# Side-chain swaps in a nanobody against a PqqD family protein

The target was a PqqD family protein of the HPr-rel-A system, from Nitrosomonadaceae.

Target sequence: MFWRSTDFTSLLIEEWEEEFIVFQPTSGKTHFLNKLGMQLLLELDKYHQSAYSEDQICQCLLDRFQLQSAPHFLEQVKKTLRRFEELGLVEQVKRDPVSAR

Starting nanobody, numbered sequentially along the chain: QWQLVESGGGLVQAGGSLRLSCTASGFTVSSHMMGWYRQTAGNEREWVAWIFPGGQTVYADSVKGRFTISRDNAKNTVYLQMNSLKPEDTAVYYCAAAVRGGDYYEGSDYWGQGTPVTVSS

Predicted starting complex, target first:
């Protein structure tokens, strides 16, 4: 299962009181992200023409936070991706031959 | 108990100006993302402008350059200065605060009762 952000460049973001307030102009909705969720979006946008597997996203986050691999962390990443899809922040995609390059 | 009270609406001719006010009680406007929606008859509310706790502002494309959101923290009040008004700006204007829902990622909006604005041609 592969994932990418929907329109990250349009988001308005402010760090406030250890959270991230994210306004999405296309939906008119405000989201309140923790550090994990914000970093997940940042990793997906890093190469915005690419789609990432759940394992790739998990490994990027483990490396970024300097954490050891754990099954609970992958489960948390999967739950966050599903929640972000419901909110319109990310989308599932088929593996694109161009993005696989 | 949270309360948002809008005022300053009325009838104005096209090209005119109005200043809307929103006074909050029960919470501090500078600690929340505050903004304005508007609603025309038969349509869903649409966002107009927001101001973040840190002061960043954002405007809908239809009002950029004509509307300005600001706040007076001492009066716990948010303003919408509306200049160069057009008939299509006719709507009920609602003050809003974005609040954290029960989920880390979910937000919701808290609205006042609204103040009507009519822009005649």
């Amino acid at each position: 299962m592969f994932w990418r952000s929907t329109d990250f460049t349009s988001l308005l973001i402010e760090e406030w009181e250890e959270e991230f307030i994210v306004f999405q102009p296309t939906s008119g909705k405000t989201h309140f992200l923790n550090k994990l969720g914000m970093q997940l979006l940042l990793e997906l946008d890093k190469y915005h023409q690419s789609a990432y597997s759940e394992d790739q996203i998990c490994q990027c986050l483990l490396d970024r936070f300097q954490l050891q691999s754990a099954p609970h962390f992958l489960e948390q990443v999967k739950k966050t991706l599903r929640r972000f899809e419901e909110l319109g922040l990310v989308e599932q995609v088929k593996r694109d031959p161009v993005s696989a390059r | 108990q949270w309360q948002l009270v809008e005022s300053g609406g009325g009838l104005v001719q096209a090209g005119g100006s109005l200043r809307l006010s929103c006074t909050a009680s029960g919470f501090t406007v500078s600690s929340h993302m505050m903004g304005w929606y508007r609603q025309t008859a038969g349509n869903e509310r649409e966002w107009v402008a927001w101001i973040f706790p840190g002061g960043q502002t954002v405007y809908a494309d239809s009002v950029k350059g004509r509307f300005t959101i600001s706040r007076d923290n001492a009066k716990n009040t948010v303003y919408l200065q509306m200049n160069s008004l057009k008939p299509e700006d006719t709507a009920v204007y609602y003050c809003a605060a974005a609040v954290r829902g029960g989920d880390y990622y979910e937000g919701s909006d808290y609205w006042g009762q609204g103040t009507p604005v009519t822009v005649s041609s």

Every structure and binding outcome described here was predicted by computer, and none was measured.

## W50L and D103S

The first variant combined W50L in CDR2 with D103S in CDR3, and it came out ahead in the prediction. Leucine lay against the target's F23 as tryptophan had, suggesting that a smaller hydrophobic side chain sufficed, although the binder's V58 lost touch with that ring. Serine gave up the aspartate's salt bridge to the target's R83. These losses did not explain the gain, but both swaps entered the working design.

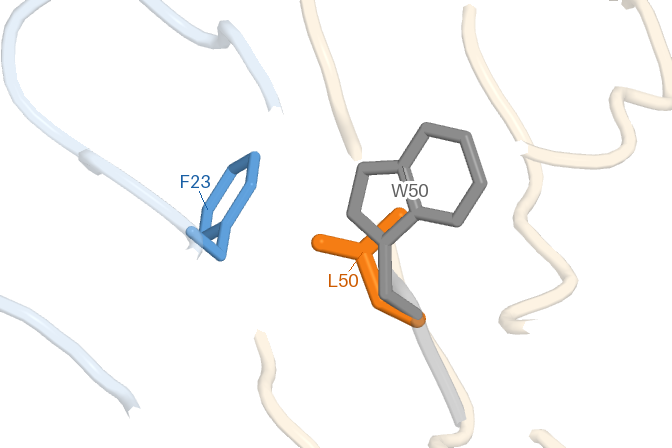
W50L is shown beside the target's F23, with the old side chain in gray, the new one in orange and the target in blue. Dashes in these pictures mark polar contacts in a single prediction; the text goes by what most predictions agree on, which may be fewer bonds.

## P53E and Y104I

With P53E and Y104I, predicted binding was greatly reduced. In the working design, P53 rested on the target's W16 and I21, while Y104 lay against the target's K79 and hydrogen-bonded through its backbone to R83. The variant could not be placed reliably. A charge beside that hydrophobic pair may have been costly, though either swap could have been responsible.

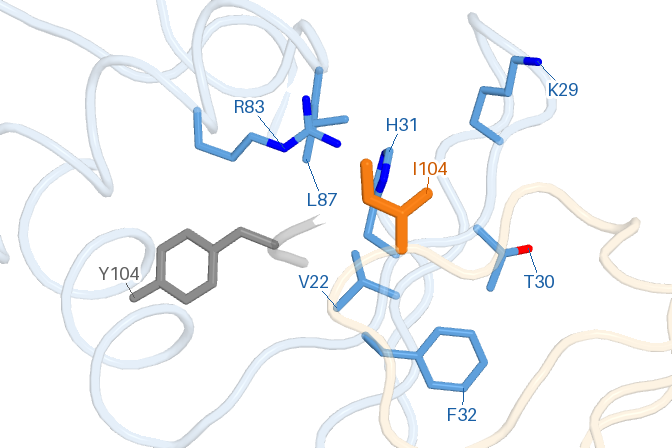
Y104I is overlaid on the earlier design's pose, near target residues including F32, R83 and L87.

## F52N and G107E

Pairing F52N with G107E had a strongly negative predicted effect. The binder's F52 had covered the target's L12, E14 and I21, and G107 had shared a backbone hydrogen bond with the target's T30. No dependable complex emerged. Small, polar asparagine was plausibly a poor substitute for a ring on this largely hydrophobic strand surface.

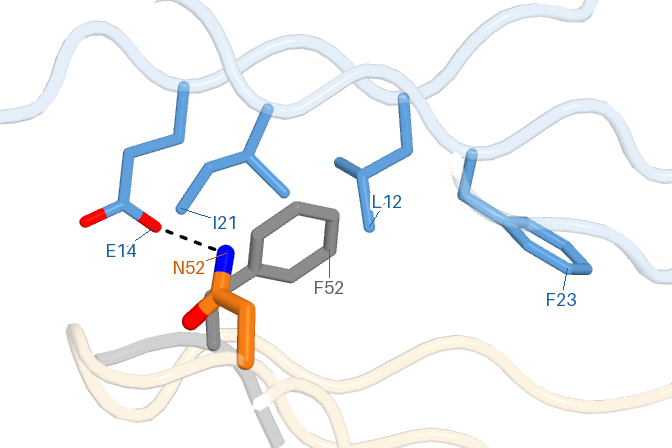
F52N appears with the target's L12, E14, I21 and F23.

## L50W and G107D

The variant carrying L50W and G107D fell far behind in the prediction. Its position was uncertain, leaving the fate of the contacts with the target's F23 and T30 unknown. Tryptophan had already fitted against F23 in the starting design, so suspicion fell more on aspartate, the second acidic residue tried at binder position 107.

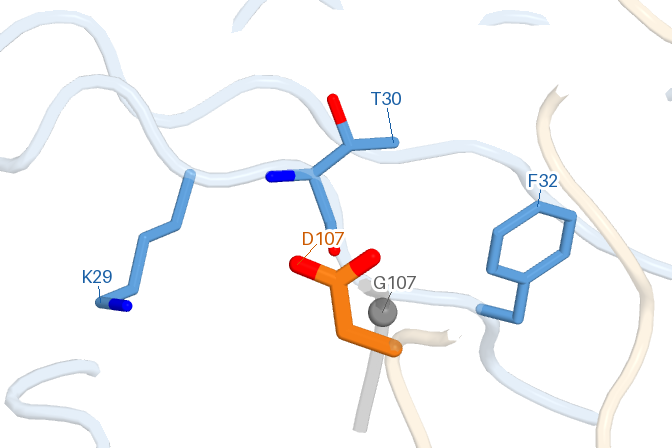
G107D is drawn beside the target's K29, T30 and F32.

## M33S and G107Y

Together, M33S and G107Y were predicted to impair binding severely. In CDR1, methionine had reached the target's I21, F23 and T30, whereas serine only grazed I21 and T30. Tyrosine leaned on the target's K29 without glycine's backbone bond to T30, and the binder's Y104 and E106 lost their polar links to the target's R83. Thinner hydrophobic packing was one possible cause.

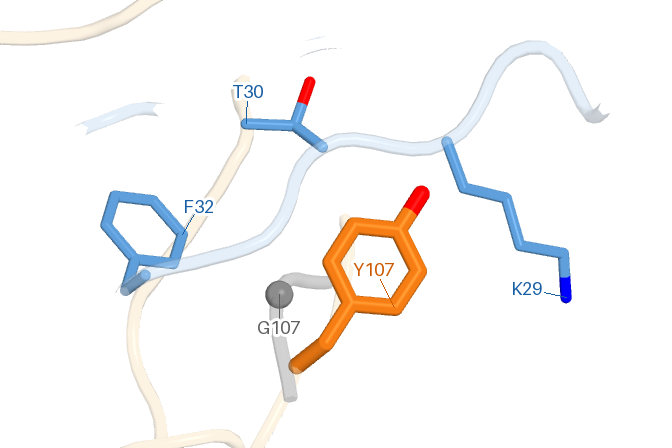
G107Y is shown with the target's K29, T30 and F32.

## L50F and F52Q

Two CDR2 swaps, L50F and F52Q, sharply reduced predicted binding. The old side chains had covered the target's F23, L12, E14 and I21, and no trustworthy arrangement was found for the new ones. Since binder position 50 had accommodated an aromatic residue before, replacing the F52 ring with a polar amide seemed the likelier problem.

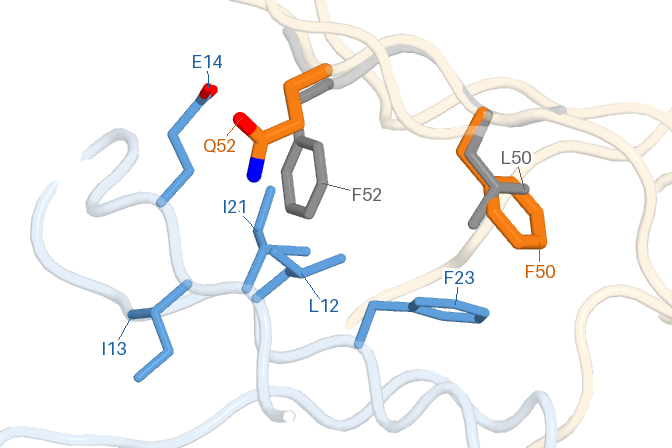
F52Q and L50F are superimposed on the earlier design's pose beside the target's L12, I13, E14, I21 and F23.

## L50V and G107Y

With L50V and G107Y, predicted binding was essentially unchanged, and the working design stayed as it was. Valine kept the contact with the target's F23. Tyrosine traded glycine's backbone bond for packing across the target's K29, T30 and F32, while the binder's E106 lost its salt bridge. Tyrosine could therefore be tolerated here, which pointed toward M33S as the trouble in the earlier pairing.

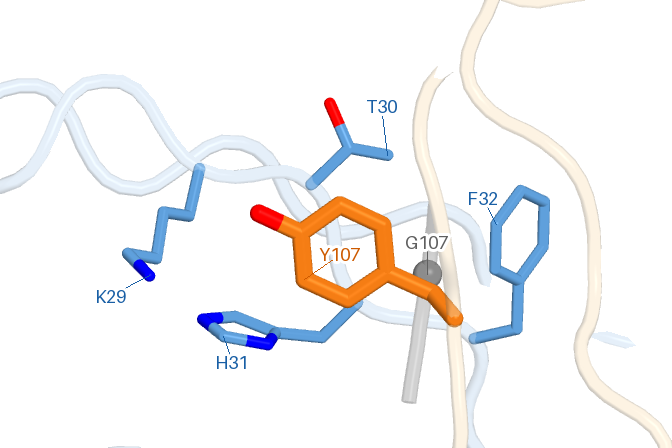
G107Y appears alongside the target's K29, T30, H31 and F32.

## M33K and Y104L

The predicted effect of M33K with Y104L was strongly negative. Methionine had sat against the target's I21, F23 and T30, and tyrosine against its K79, but the variant found no convincing position. Lysine probably brought a hard-to-bury charge into methionine's mostly nonpolar surroundings, though the leucine's share could not be separated.

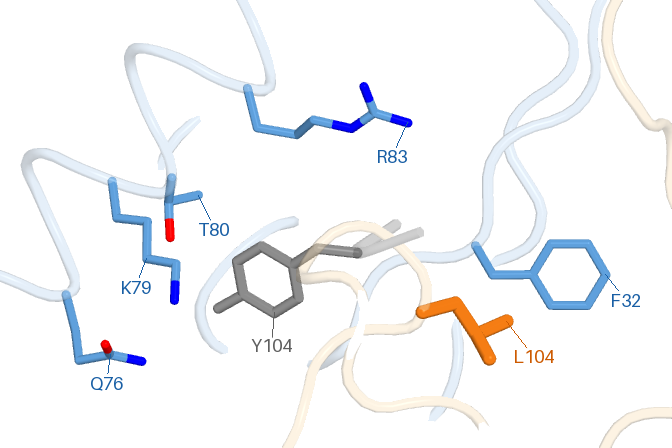
Y104L is drawn with the target's F32, Q76, K79, T80 and R83.

## Q56N and G107L

Q56N and G107L came out far behind in the prediction. Binder position 56 only skimmed the target before and after. Leucine settled against the target's K29 and T30 without the old backbone bond. Nearby, the binder's Y104 and Y105 lost backbone bonds to the target's R83 and F32, respectively, and Y105 stopped packing against N34. The CDR3 loop may have fitted less well as a whole.

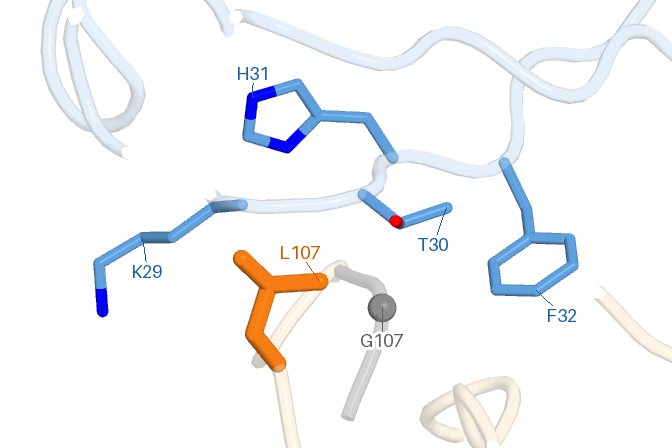
G107L is shown next to the target's K29, T30, H31 and F32.

## R100L and Y105M

Combining R100L with Y105M was predicted to impair binding greatly. Arginine had formed a salt bridge with the target's E19 and rested on F32. Tyrosine had nestled among the target's L33, N34, T80 and F84, hydrogen-bonding to N34. The variant's placement was unreliable, perhaps because neither replacement offered the polar groups or shape of the original.

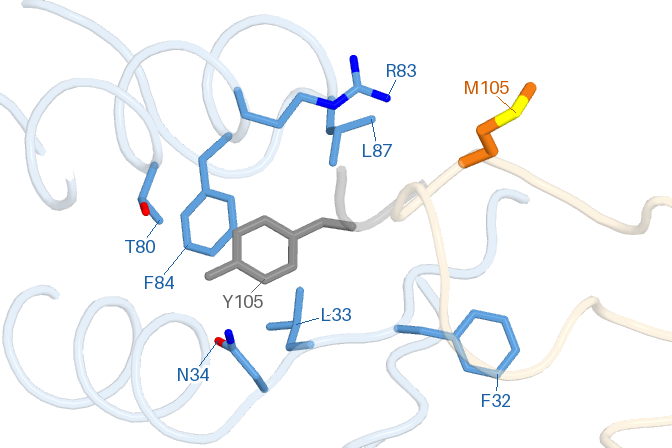
Y105M is laid onto the earlier design's pose, among target residues including L33, N34, T80 and F84.

## V99L and R100A

Predicted binding dropped steeply with V99L and R100A. Leucine, like valine, merely brushed the target's F32. Alanine still touched F32 but could not pair with the target's E19, and the binder's Y104 and G107 lost their backbone bonds to the target. Leaving E19 without its polar partner was a plausible cost.

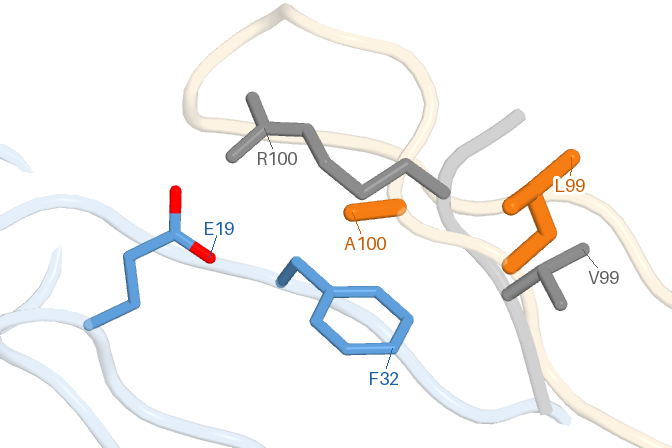
R100A and V99L appear with the target's E19 and F32.

## P53G and G54Y

The neighboring swaps P53G and G54Y had a large negative predicted effect. Proline had lain against the target's W16 and I21, and glycine's backbone had bonded to its E14. No reliable complex was obtained. Because proline restricts the backbone and glycine permits unusual angles, replacing both may have reshaped this CDR2 turn.

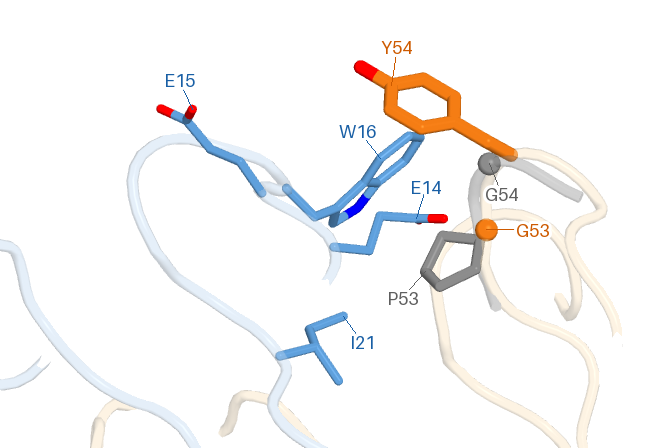
G54Y and P53G are overlaid on the earlier design's pose by the target's E14, E15, W16 and I21.

## S31V and G107Q

S31V with G107Q came out roughly level in the prediction, and neither swap was kept. Binder position 31 remained at the fringe of the target's W16. Glutamine hydrogen-bonded to the target's T30 backbone and lay against T30 and F32, but the binder's Y104 and E106 lost their polar links to the target's R83. Gains and losses may have cancelled.

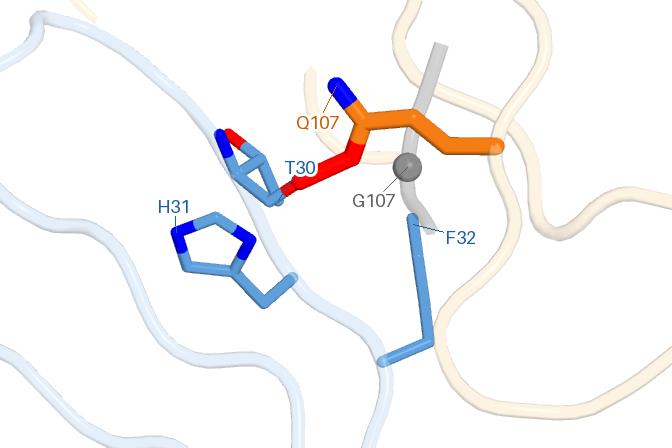
G107Q is drawn beside the target's T30, H31 and F32.

## R100S and Y104D

With R100S and Y104D, predicted binding was improved, and both swaps joined the working design. Serine replaced arginine's salt bridge to the target's E19 with a hydrogen bond and still touched F32. Aspartate gave up tyrosine's packing against the target's K79 but kept the backbone bond to R83, and its charge may have suited those basic neighbors.

Elsewhere, the framework's Y37 and W47 engaged the target's G28, and the binder's Y105 reached the target's G37, although backbone bonds to the target's F32 and T30 disappeared. Neither swap could be credited alone.

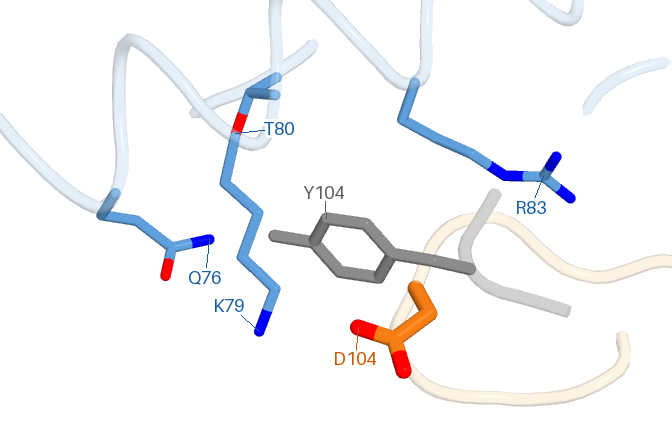
Y104D is shown with the target's Q76, K79, T80 and R83.

## F52L and S100F

Against this new working design, F52L and S100F came out far behind in the prediction. The variant had no well-defined position. Phenylalanine could not reproduce serine's hydrogen bond to the target's E19, and leucine, although hydrophobic, may have covered the target's L12, E14 and I21 less well than a flat ring.

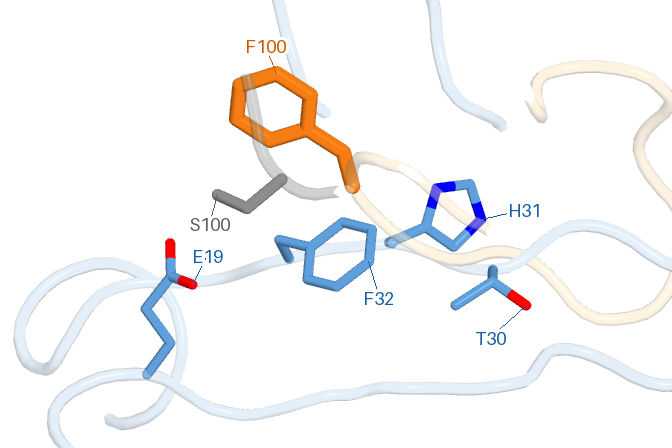
S100F is superimposed on the earlier design's pose near the target's E19, T30, H31 and F32.

## M33L and F52V

M33L and F52V were predicted to impair binding heavily. Leucine touched the target's I21 in place of methionine's partners, F23 and T30. Valine kept the target's L12 and E14 but fell short of I21. Both swaps preserved hydrophobic character, so reach and shape apparently mattered too.

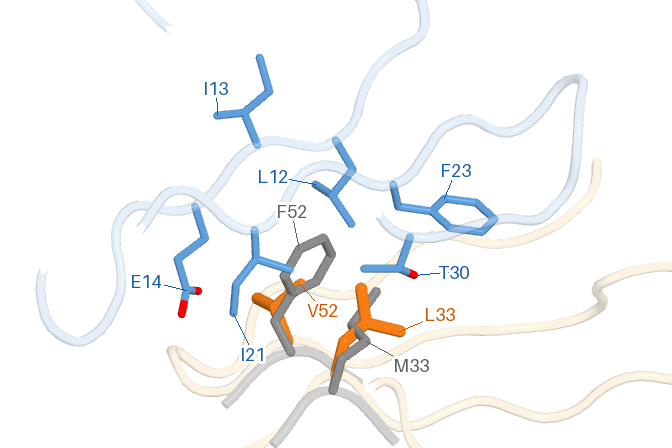
F52V and M33L appear among the target's L12, I13, E14, I21, F23 and T30.

## F52Y and S100A

For F52Y with S100A, the predicted effect was strongly negative. One swap added a hydroxyl to the ring that had faced the target's L12 and I21, and the other removed the hydroxyl that had bonded to its E19. Either could have mattered, and the modelled complex was too uncertain to distinguish them.

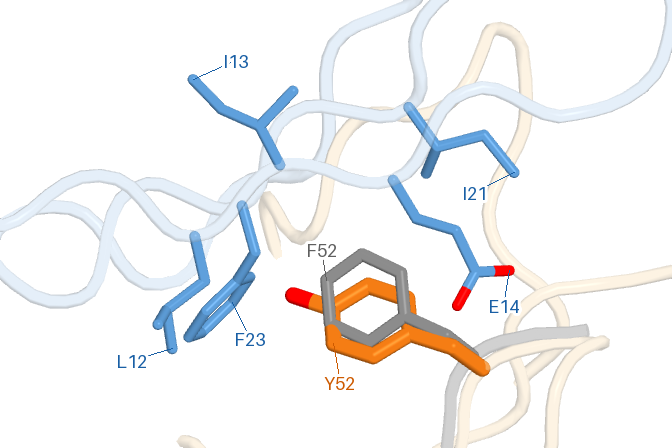
F52Y is laid onto the earlier design's pose with the target's L12, I13, E14, I21 and F23.

## P53E and Y105F

Predicted binding was greatly reduced by P53E and Y105F. Phenylalanine lacked the hydroxyl of a tyrosine that had hydrogen-bonded to the target's N34 and G37 backbone, while glutamate again replaced the proline beside the target's W16 and I21. Neither variant containing P53E could be placed with confidence, so the hydroxyl's own importance remained open.

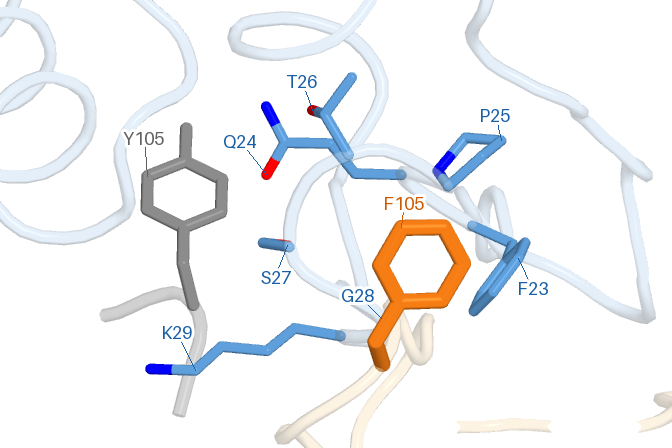
Y105F is overlaid on the earlier design's pose, with the target's F23 through K29 drawn.

## V99I and Y105L

The pairing of V99I and Y105L trailed far behind in the prediction. Isoleucine, like valine, scarcely met the target's F32. Tyrosine had touched the target's L33, N34, G37, T80, R83 and F84, whereas leucine retained only F84 and neither hydrogen bond. A new salt bridge from the binder's D104 to the target's R83 apparently could not make up for the underfilled pocket.

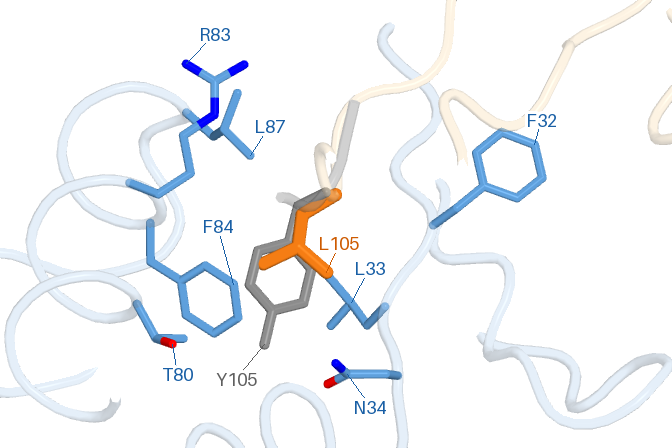
Y105L is shown among target residues including L33, N34, T80, R83 and F84.

## The design with W50L, R100S, D103S and Y104D

The best design overall carried W50L, R100S, D103S and Y104D. It came out far ahead of the starting nanobody in the prediction, with a confidently modelled interface.

Final sequence: QWQLVESGGGLVQAGGSLRLSCTASGFTVSSHMMGWYRQTAGNEREWVALIFPGGQTVYADSVKGRFTISRDNAKNTVYLQMNSLKPEDTAVYYCAAAVSGGSDYEGSDYWGQGTPVTVSS

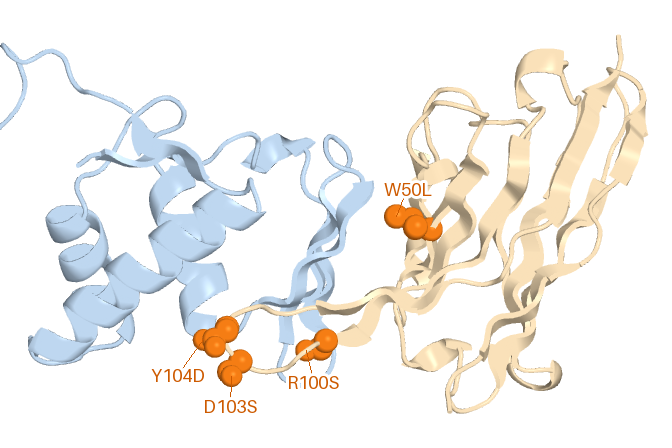
The whole final complex shows the target in pale blue and the binder in pale orange, with side chains that differ from the start as orange spheres.

## What the predictions favored

Because swaps came in pairs, preferences at single positions remained inferences. Over the target's strands, the predictions favored closely fitting hydrophobic groups on the binder: a long methionine at 33 against F23 and T30, phenylalanine at 52 against L12 and I21, and proline at 53 against W16, followed by glycine. Leucine sufficed at 50, while the framework's W47 and Y37 met the target around P25 and G28.

In CDR3, they favored tyrosine at 105, filling the space between the target's N34 and its T80 to F84 helix, and a hydrogen-bond donor at 100 for the target's E19. Serine at 100 did best, alongside aspartate at 104 near the target's K79 and R83. The binder's E106 kept a salt bridge to R83, whereas the one from position 103 was dispensable.

The predictions argued against replacing F52 or Y105, shortening or charging M33, altering the P53 and G54 turn, or making position 100 nonpolar. Position 107 tolerated tyrosine or glutamine without clear benefit, but variants with leucine or an acidic residue there fared much worse, leaving glycine the safest predicted choice.